Mutating a minibinder against LpoB

This site on LpoB, a penicillin-binding protein activator from Xenorhabdus nematophila, poses a problem of mixed chemistry. A proline-rich stretch, a loop of small polar residues and several charged helical segments all lie within it, so a small helical binder has to cover nonpolar patches without stranding charges or backbone groups. The structures and outcomes here were all computed, and nothing about binding was measured.

Target sequence: CVLPEATQQPAPVTPVEPKEKQETTPIEPSEKVLQPPKIQSINWNGIVQPLIEEMAKAHGVETGKVLLVDSVKNNTNGSLRTLKATEAIIDAISNKHIFQIVSRSQIHLARQALGLSTEDSLGLRSKSIGLARYLSADYVLYSVVSSNKGQRDLEMQLMLVKTGEILWSGHRDIN

Starting binder: MSLRRRIRLARRELRRLARRGEPLTKAVVARVMRRYGFLERDVEAFLAELDPGSLPDEVIQFFHNYMNRYAGRVEAAARAQ

Co-folded model of the target and the binder:
Amino acid sequence: CVLPEATQQPAPVTPVEPKEKQETTPIEPSEKVLQPPKIQSINWNGIVQPLIEEMAKAHGVETGKVLLVDSVKNNTNGSLRTLKATEAIIDAISNKHIFQIVSRSQIHLARQALGLSTEDSLGLRSKSIGLARYLSADYVLYSVVSSNKGQRDLEMQLMLVKTGEILWSGHRDIN
Amino acid sequence: MSLRRRIRLARRELRRLARRGEPLTKAVVARVMRRYGFLERDVEAFLAELDPGSLPDEVIQFFHNYMNRYAGRVEAAARAQ
């Protein structure tokens, strides 16, 4: 059974005198005991470097073209510092001097303009393509961390925006 | 108010602030979380994990991810008892 979030709307502003204390903000007993998780450090640079080396050699990669690096998606049950992962990818790609990379600020503004959701469950490749098309990128890099049999894995796919074709795919285990 | 509802309401307010162009600094996020009754321990734990260079959509995505996974652990523990 799930303890649903089906709580009543706030008590009326009217004459609810001393009853606001306990009922308006119930705290689950296990919340009092359990602490929010600390996120383990991951050596994202070490994980992404080999993948980016492979990607740079992929057929169909043209120097000087525009690449959108979409935010890394977390498709695991655990918490991840996906911003750190995304930054590591961008840094690795920037060091290869192959692409012009769309800035994170432009991506943020584009998401607002397109009304795109930032929820984990909505990280579809088609949304990444649409975002890249809006920003006039030639390629988009779509990245997902997944869990399989207790092992976490980073998968990357480089896609040609014009056709949606996957030009390169690679993956690497995460510690 | 359940933890899930607090998360939903806080996320909604963070999205509202972001649409107004307000940067979602740690101070702003803390204020929103406190407004919706998060335990101070939870506020501090979340802020410790939040990258200070995060853009508003990144802050909201991280908040959603982090806090819902925490809520799932809380719910699972309640069932196991």

The first step, L3→H + E49→V, ranked worse than the start. Binder L3 had rested against target E31, whereas histidine found no steady partner. Binder E49 had formed a salt bridge and a backbone hydrogen bond with target R81, and valine kept only the packing on target I39. Losing that charge pair was a plausible cost.

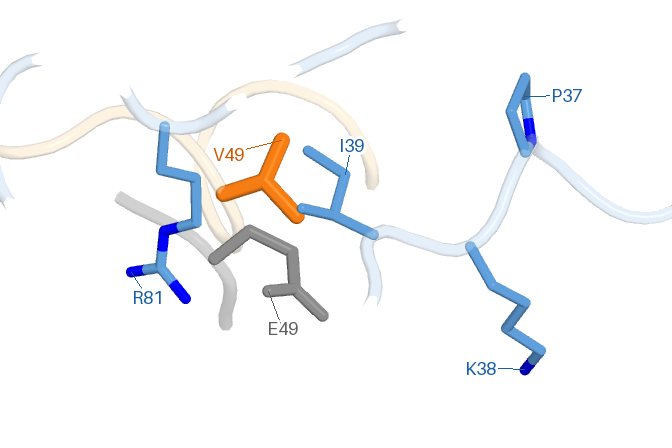
E49→V beside target K38, I39 and R81, with the old side chain gray, the new one orange and target residues blue. Dashes in these pictures mark polar contacts in a single prediction; only those that persist from model to model count as bonds in the text.

L47→V + R73→M scored above the start and became the running best. Binder position 47, in helix 3, made no steady target contact in either form. In helix 4, methionine traded arginine's hydrogen bond to the target Q35 backbone for packing on target P37. A nonpolar chain suits a proline ring, although the pose shifted and V47 may have contributed indirectly.

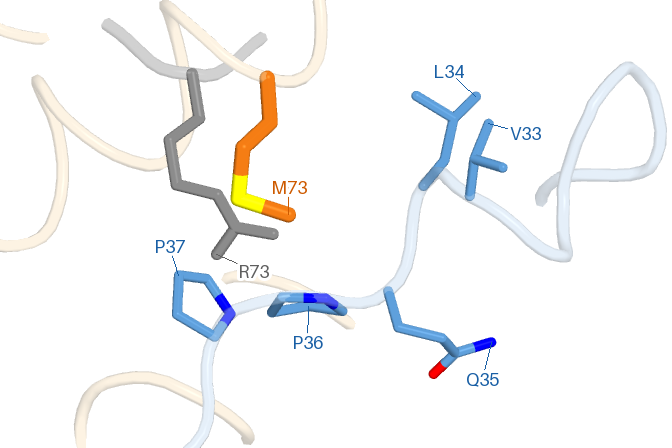
R73→M near target Q35, P36 and P37.

With D51→Q + N65→T, predicted binding was greatly reduced. Binder loop residue D51 had paired with target R81 and lain against L83 and K84, while binder N65 had grazed the target loop around G78. The mutant could not be placed reliably, so blaming the lost charge remains a guess.

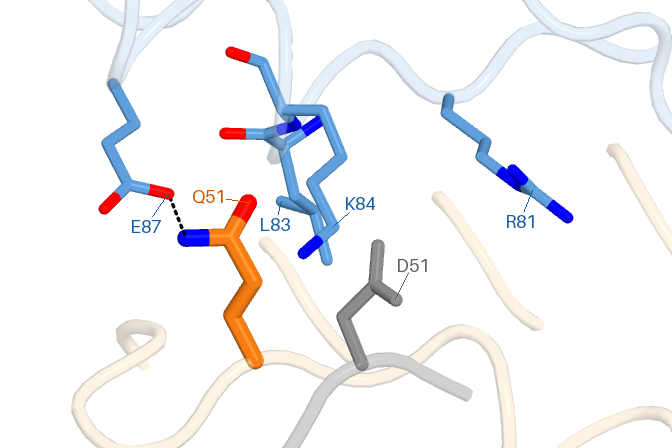
D51→Q with target R81, L83, K84 and E87.

L39→P + Y66→F was inferior by the score. Binder position 39 had no lasting contact before or after. Phenylalanine at 66 still lay against target I39, but without the hydroxyl it gave up the hydrogen bond to the target P37 backbone, suggesting that this tyrosine offered more than a ring.

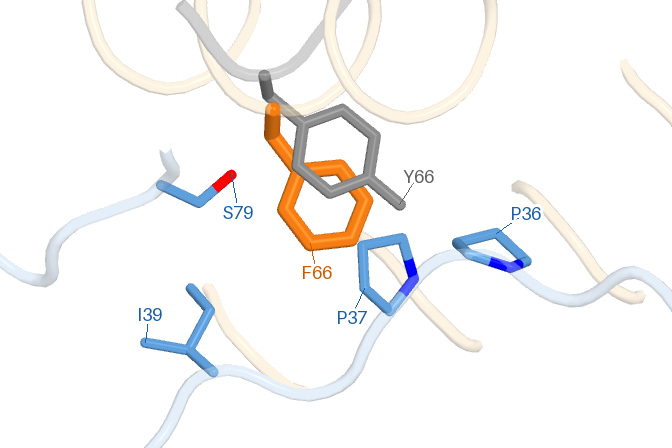
Y66→F among target P36, P37, I39 and S79.

L55→Y + Q61→N ranked far better and was carried forward. Leucine in the binder loop had touched target R104 and H108. Tyrosine extended that packing to I107 and R111 and hydrogen-bonded to the R104 backbone. The shorter binder N61 lost a hydrogen bond to the target N74 backbone, so the broad ring lying along the target helix was the likelier source of the gain.

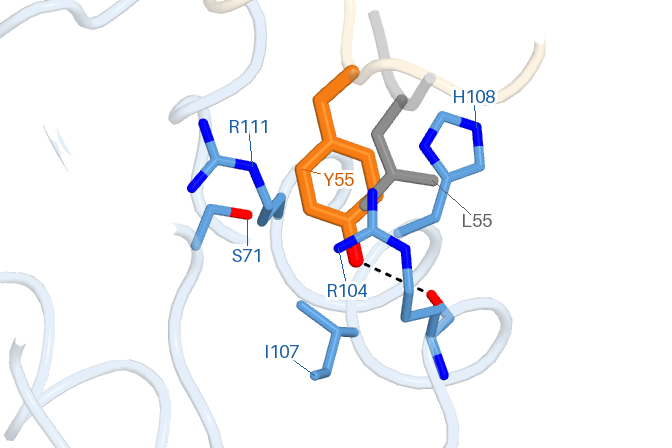
L55→Y beside target R104, I107, H108 and R111.

Y55→L + R69→E left predicted binding about unchanged, and the running best stayed. Leucine surrendered the tyrosine's hydrogen bond and extra packing, while binder E69 stayed on target P37 and added hydrogen bonds to target S79. A loss and a gain may have cancelled in the shifted pose.

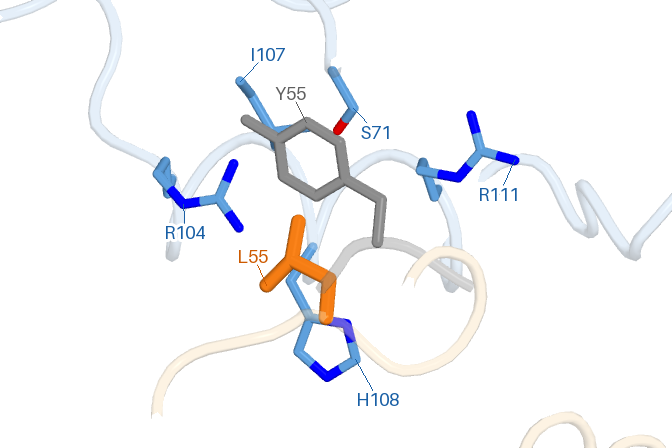
Y55→L beside target R104, I107, H108 and R111.

S54→Q + Y55→L scored far below the running best. Binder Q54 settled against target L83, but leucine reached only target R104, and binder D51 lost its salt bridge to target R81 as the pose moved. The same leucine had just been tolerated, so its effect apparently depended on its companion, or Q54 was itself costly.

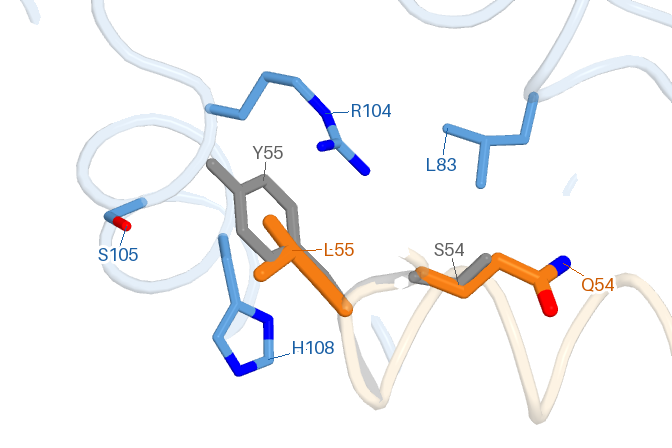
S54→Q + Y55→L near target L83, R104 and H108, with the old binder laid onto the new pose.

D42→I + G53→D ranked worse. Isoleucine made fuller contact with target P36. In the binder loop, however, the backbone hydrogen bond from G53 to target R104 disappeared, and the new aspartate sat near target E87. Repulsion, or the loss of glycine's flexibility, may explain why neighboring binder residues D51 and Y55 also lost contacts.

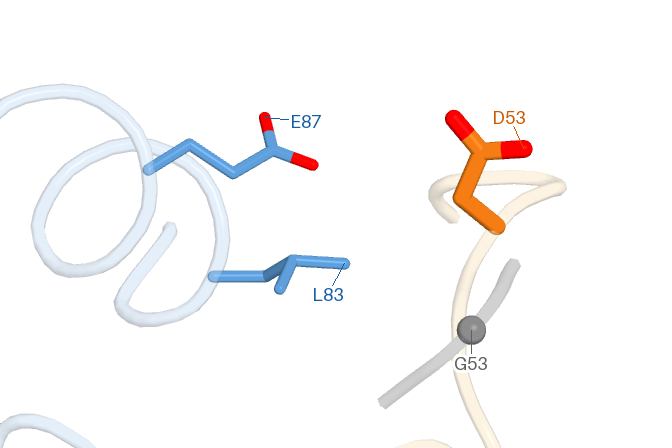
G53→D with target L83 and E87.

G53→Q + E58→T was far inferior by the score. Both original residues had engaged target R104, G53 through its backbone and E58 through a salt bridge, and E58 had also hydrogen-bonded to target S71. No trustworthy pose emerged, leaving no new contacts to explain the drop.

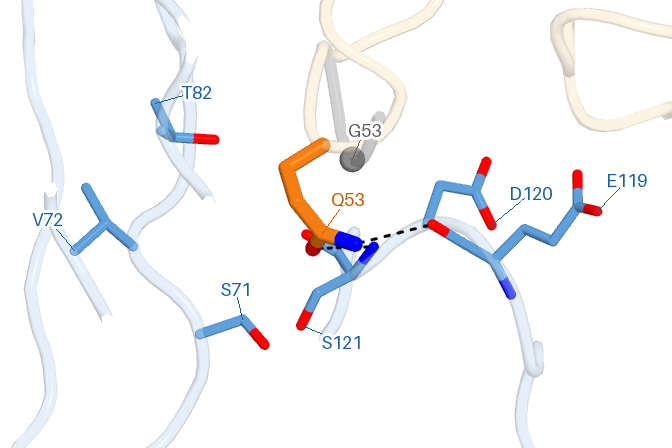
G53→Q with target S71, T82, E119 and D120, the old binder overlaid on the new pose.

R41→Y + D57→S scored about level and was not kept. Tyrosine exchanged a hydrogen bond to the target E31 backbone for contacts with target Q35 and P36. Serine replaced the salt bridge to target R111 with a hydrogen bond and reached the target E119 backbone. These looked like roughly even trades.

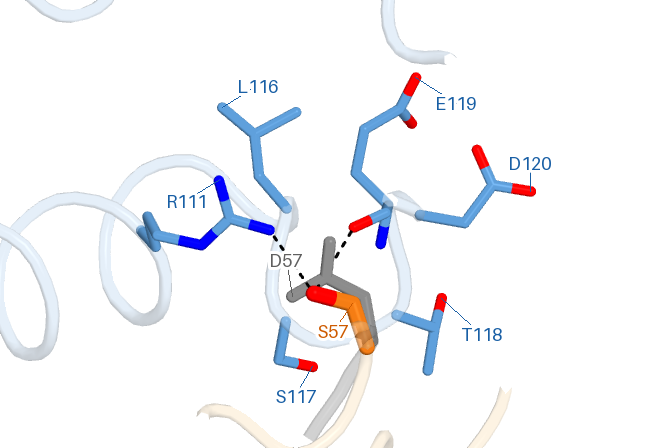
D57→S among target R111, S117, T118 and E119.

N61→Q + R69→E improved predicted binding and gave a new running best. The longer glutamine regained the hydrogen bond to the target N74 backbone, while glutamate lay on target P37 just as arginine had. The pose also shifted, pairing binder R6 with target E31. Glutamine's reach probably helped, but neither mutation was tested alone.

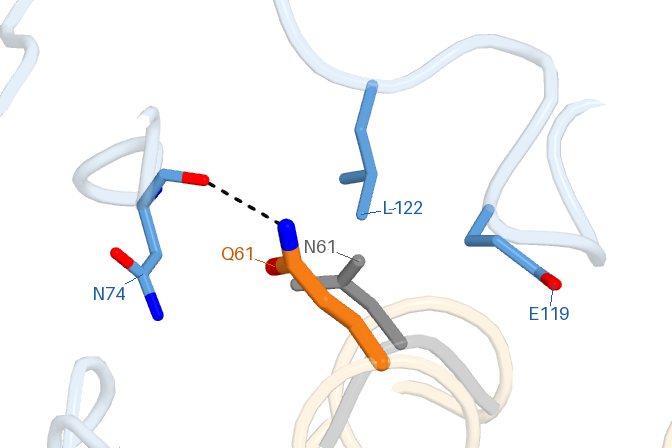
N61→Q near target N74, E119 and L122.

R41→V + A45→K scored below the new running best. Binder R41 had been donating hydrogen bonds to the backbone of target E31, K32 and L34, which a valine side chain cannot do, and V41 merely touched target V33. Lysine picked up the bond to L34, apparently too little compensation.

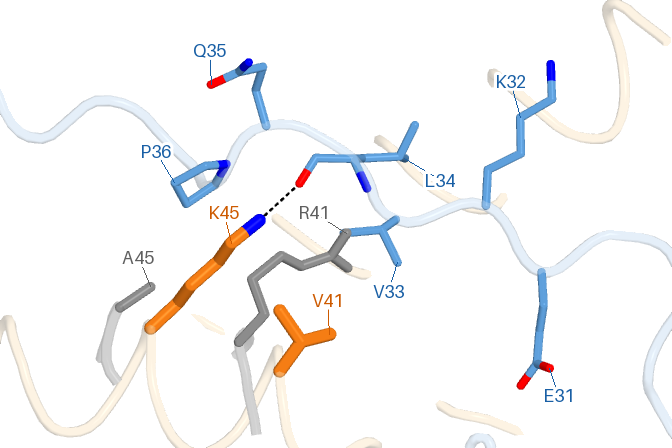
R41→V + A45→K along the target stretch from E31 to P36.

N65→T + A77→Y ranked far worse. Binder N65 had fitted against target N77 and G78 and hydrogen-bonded to the G78 backbone, whereas the short, branched threonine only brushed that loop. Tyrosine widened alanine's contact with target L34 to include S30 and V33, but the pose moved and binder D51 lost target R81.

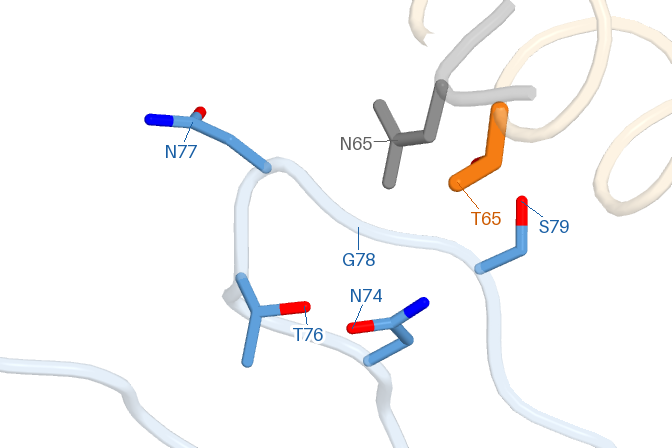
N65→T beside target N74, N77, G78 and S79.

Predicted binding was sharply reduced by M1→T + L39→K. Threonine leaned on target T25, and lysine replaced leucine's packing on target E31 and K32 with a salt bridge to E31. Binder R6 lost its own bridge to E31 in the altered pose, so the new charge may simply have displaced an existing partner.

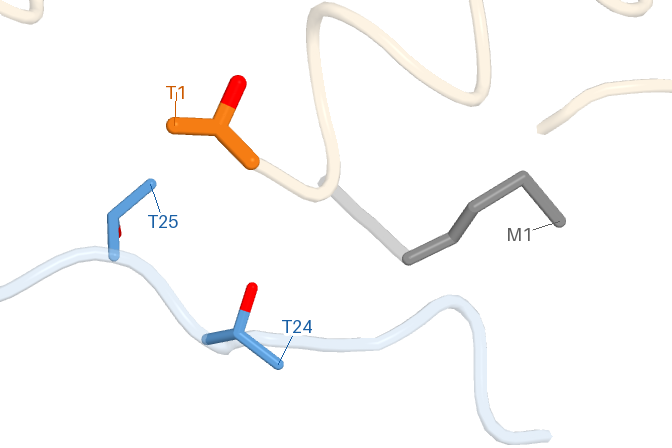
M1→T near target T24 and T25, with the old binder superposed on the new pose.

S2→Q + D51→W scored far below the running best. Binder Q2 gained contacts around target T25. Tryptophan still covered target L83 and K84 and hydrogen-bonded to E87, but could not replace aspartate's salt bridges to R81 and K84. Binder Y55 also lost its hydrogen bond to target R104, as though the loop had been unseated.

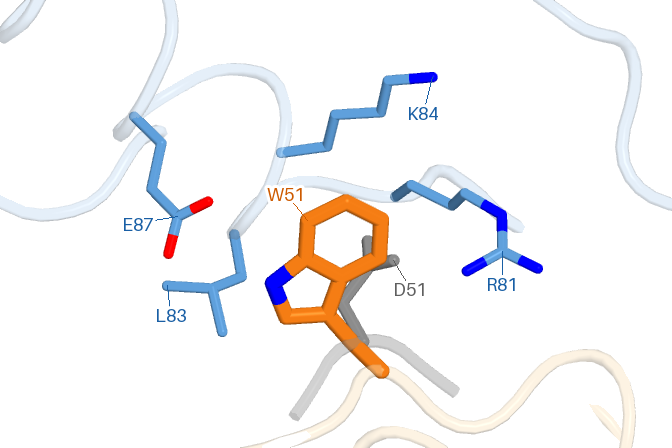
D51→W among target R81, L83, K84 and E87.

E58→Q + A77→Y ranked about the same and was not adopted. Glutamine moved the hydrogen bond at position 58 from target S71 to T82. Tyrosine added packing and a hydrogen bond at target E31, while binder R6, L39 and R41 lost contacts there. Its tolerance here points toward N65→T as the likelier problem in the earlier pairing.

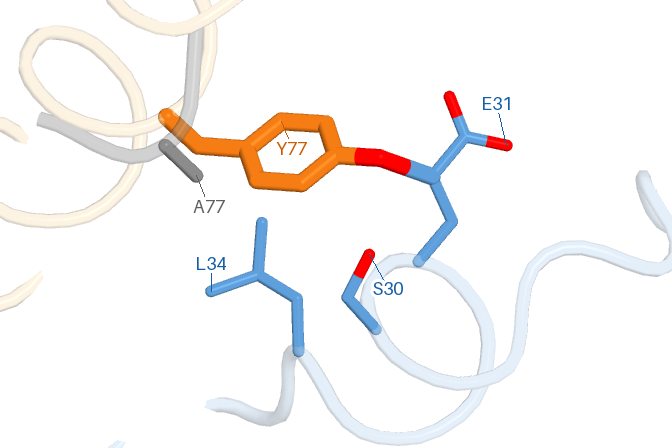
A77→Y beside target S30, E31 and L34.

The overall best carried L47→V + L55→Y + R69→E + R73→M, with position 61 back at glutamine. It ranked far better than the start, and its interface was predicted with confidence.

Final binder: MSLRRRIRLARRELRRLARRGEPLTKAVVARVMRRYGFLERDVEAFVAELDPGSYPDEVIQFFHNYMNEYAGMVEAAARAQ

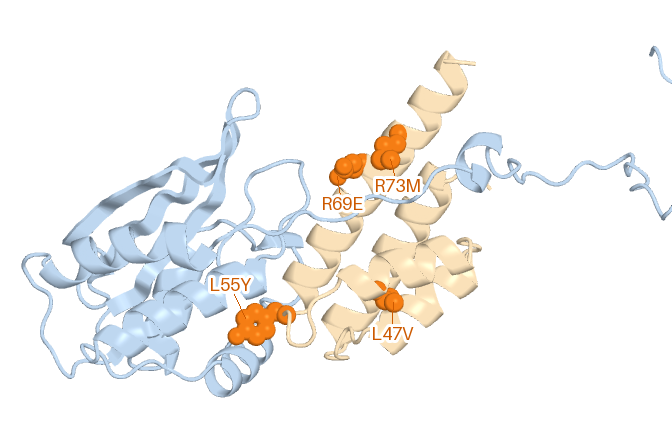
The final complex, with the target pale blue, the binder pale orange and side chains that differ from the start as orange spheres.

Because mutations came in pairs, preferences at single positions remain inferences. In the binder's central loop, the predictions favor aspartate at 51 between target R81 and K84, glycine at 53, and tyrosine at 55 along the target helix from R104 to R111. They also favor binder side chains that can hydrogen-bond to target backbone: R41 to E31, K32 and L34, Q61 to N74, N65 to G78, and Y66 to P37. The best design kept glutamate at 49 for target R81 and leucine at 39 against target E31 and K32, and set M73 and E69 against target P37. Binder positions 57, 58 and 77 accepted some alternatives that still made hydrogen bonds, as did 41. The predictions argue against removing the acids facing R81, replacing the loop glycine, or swapping backbone-reaching donors for nonpolar groups, and against adding contacts at the edge at the price of those in the center.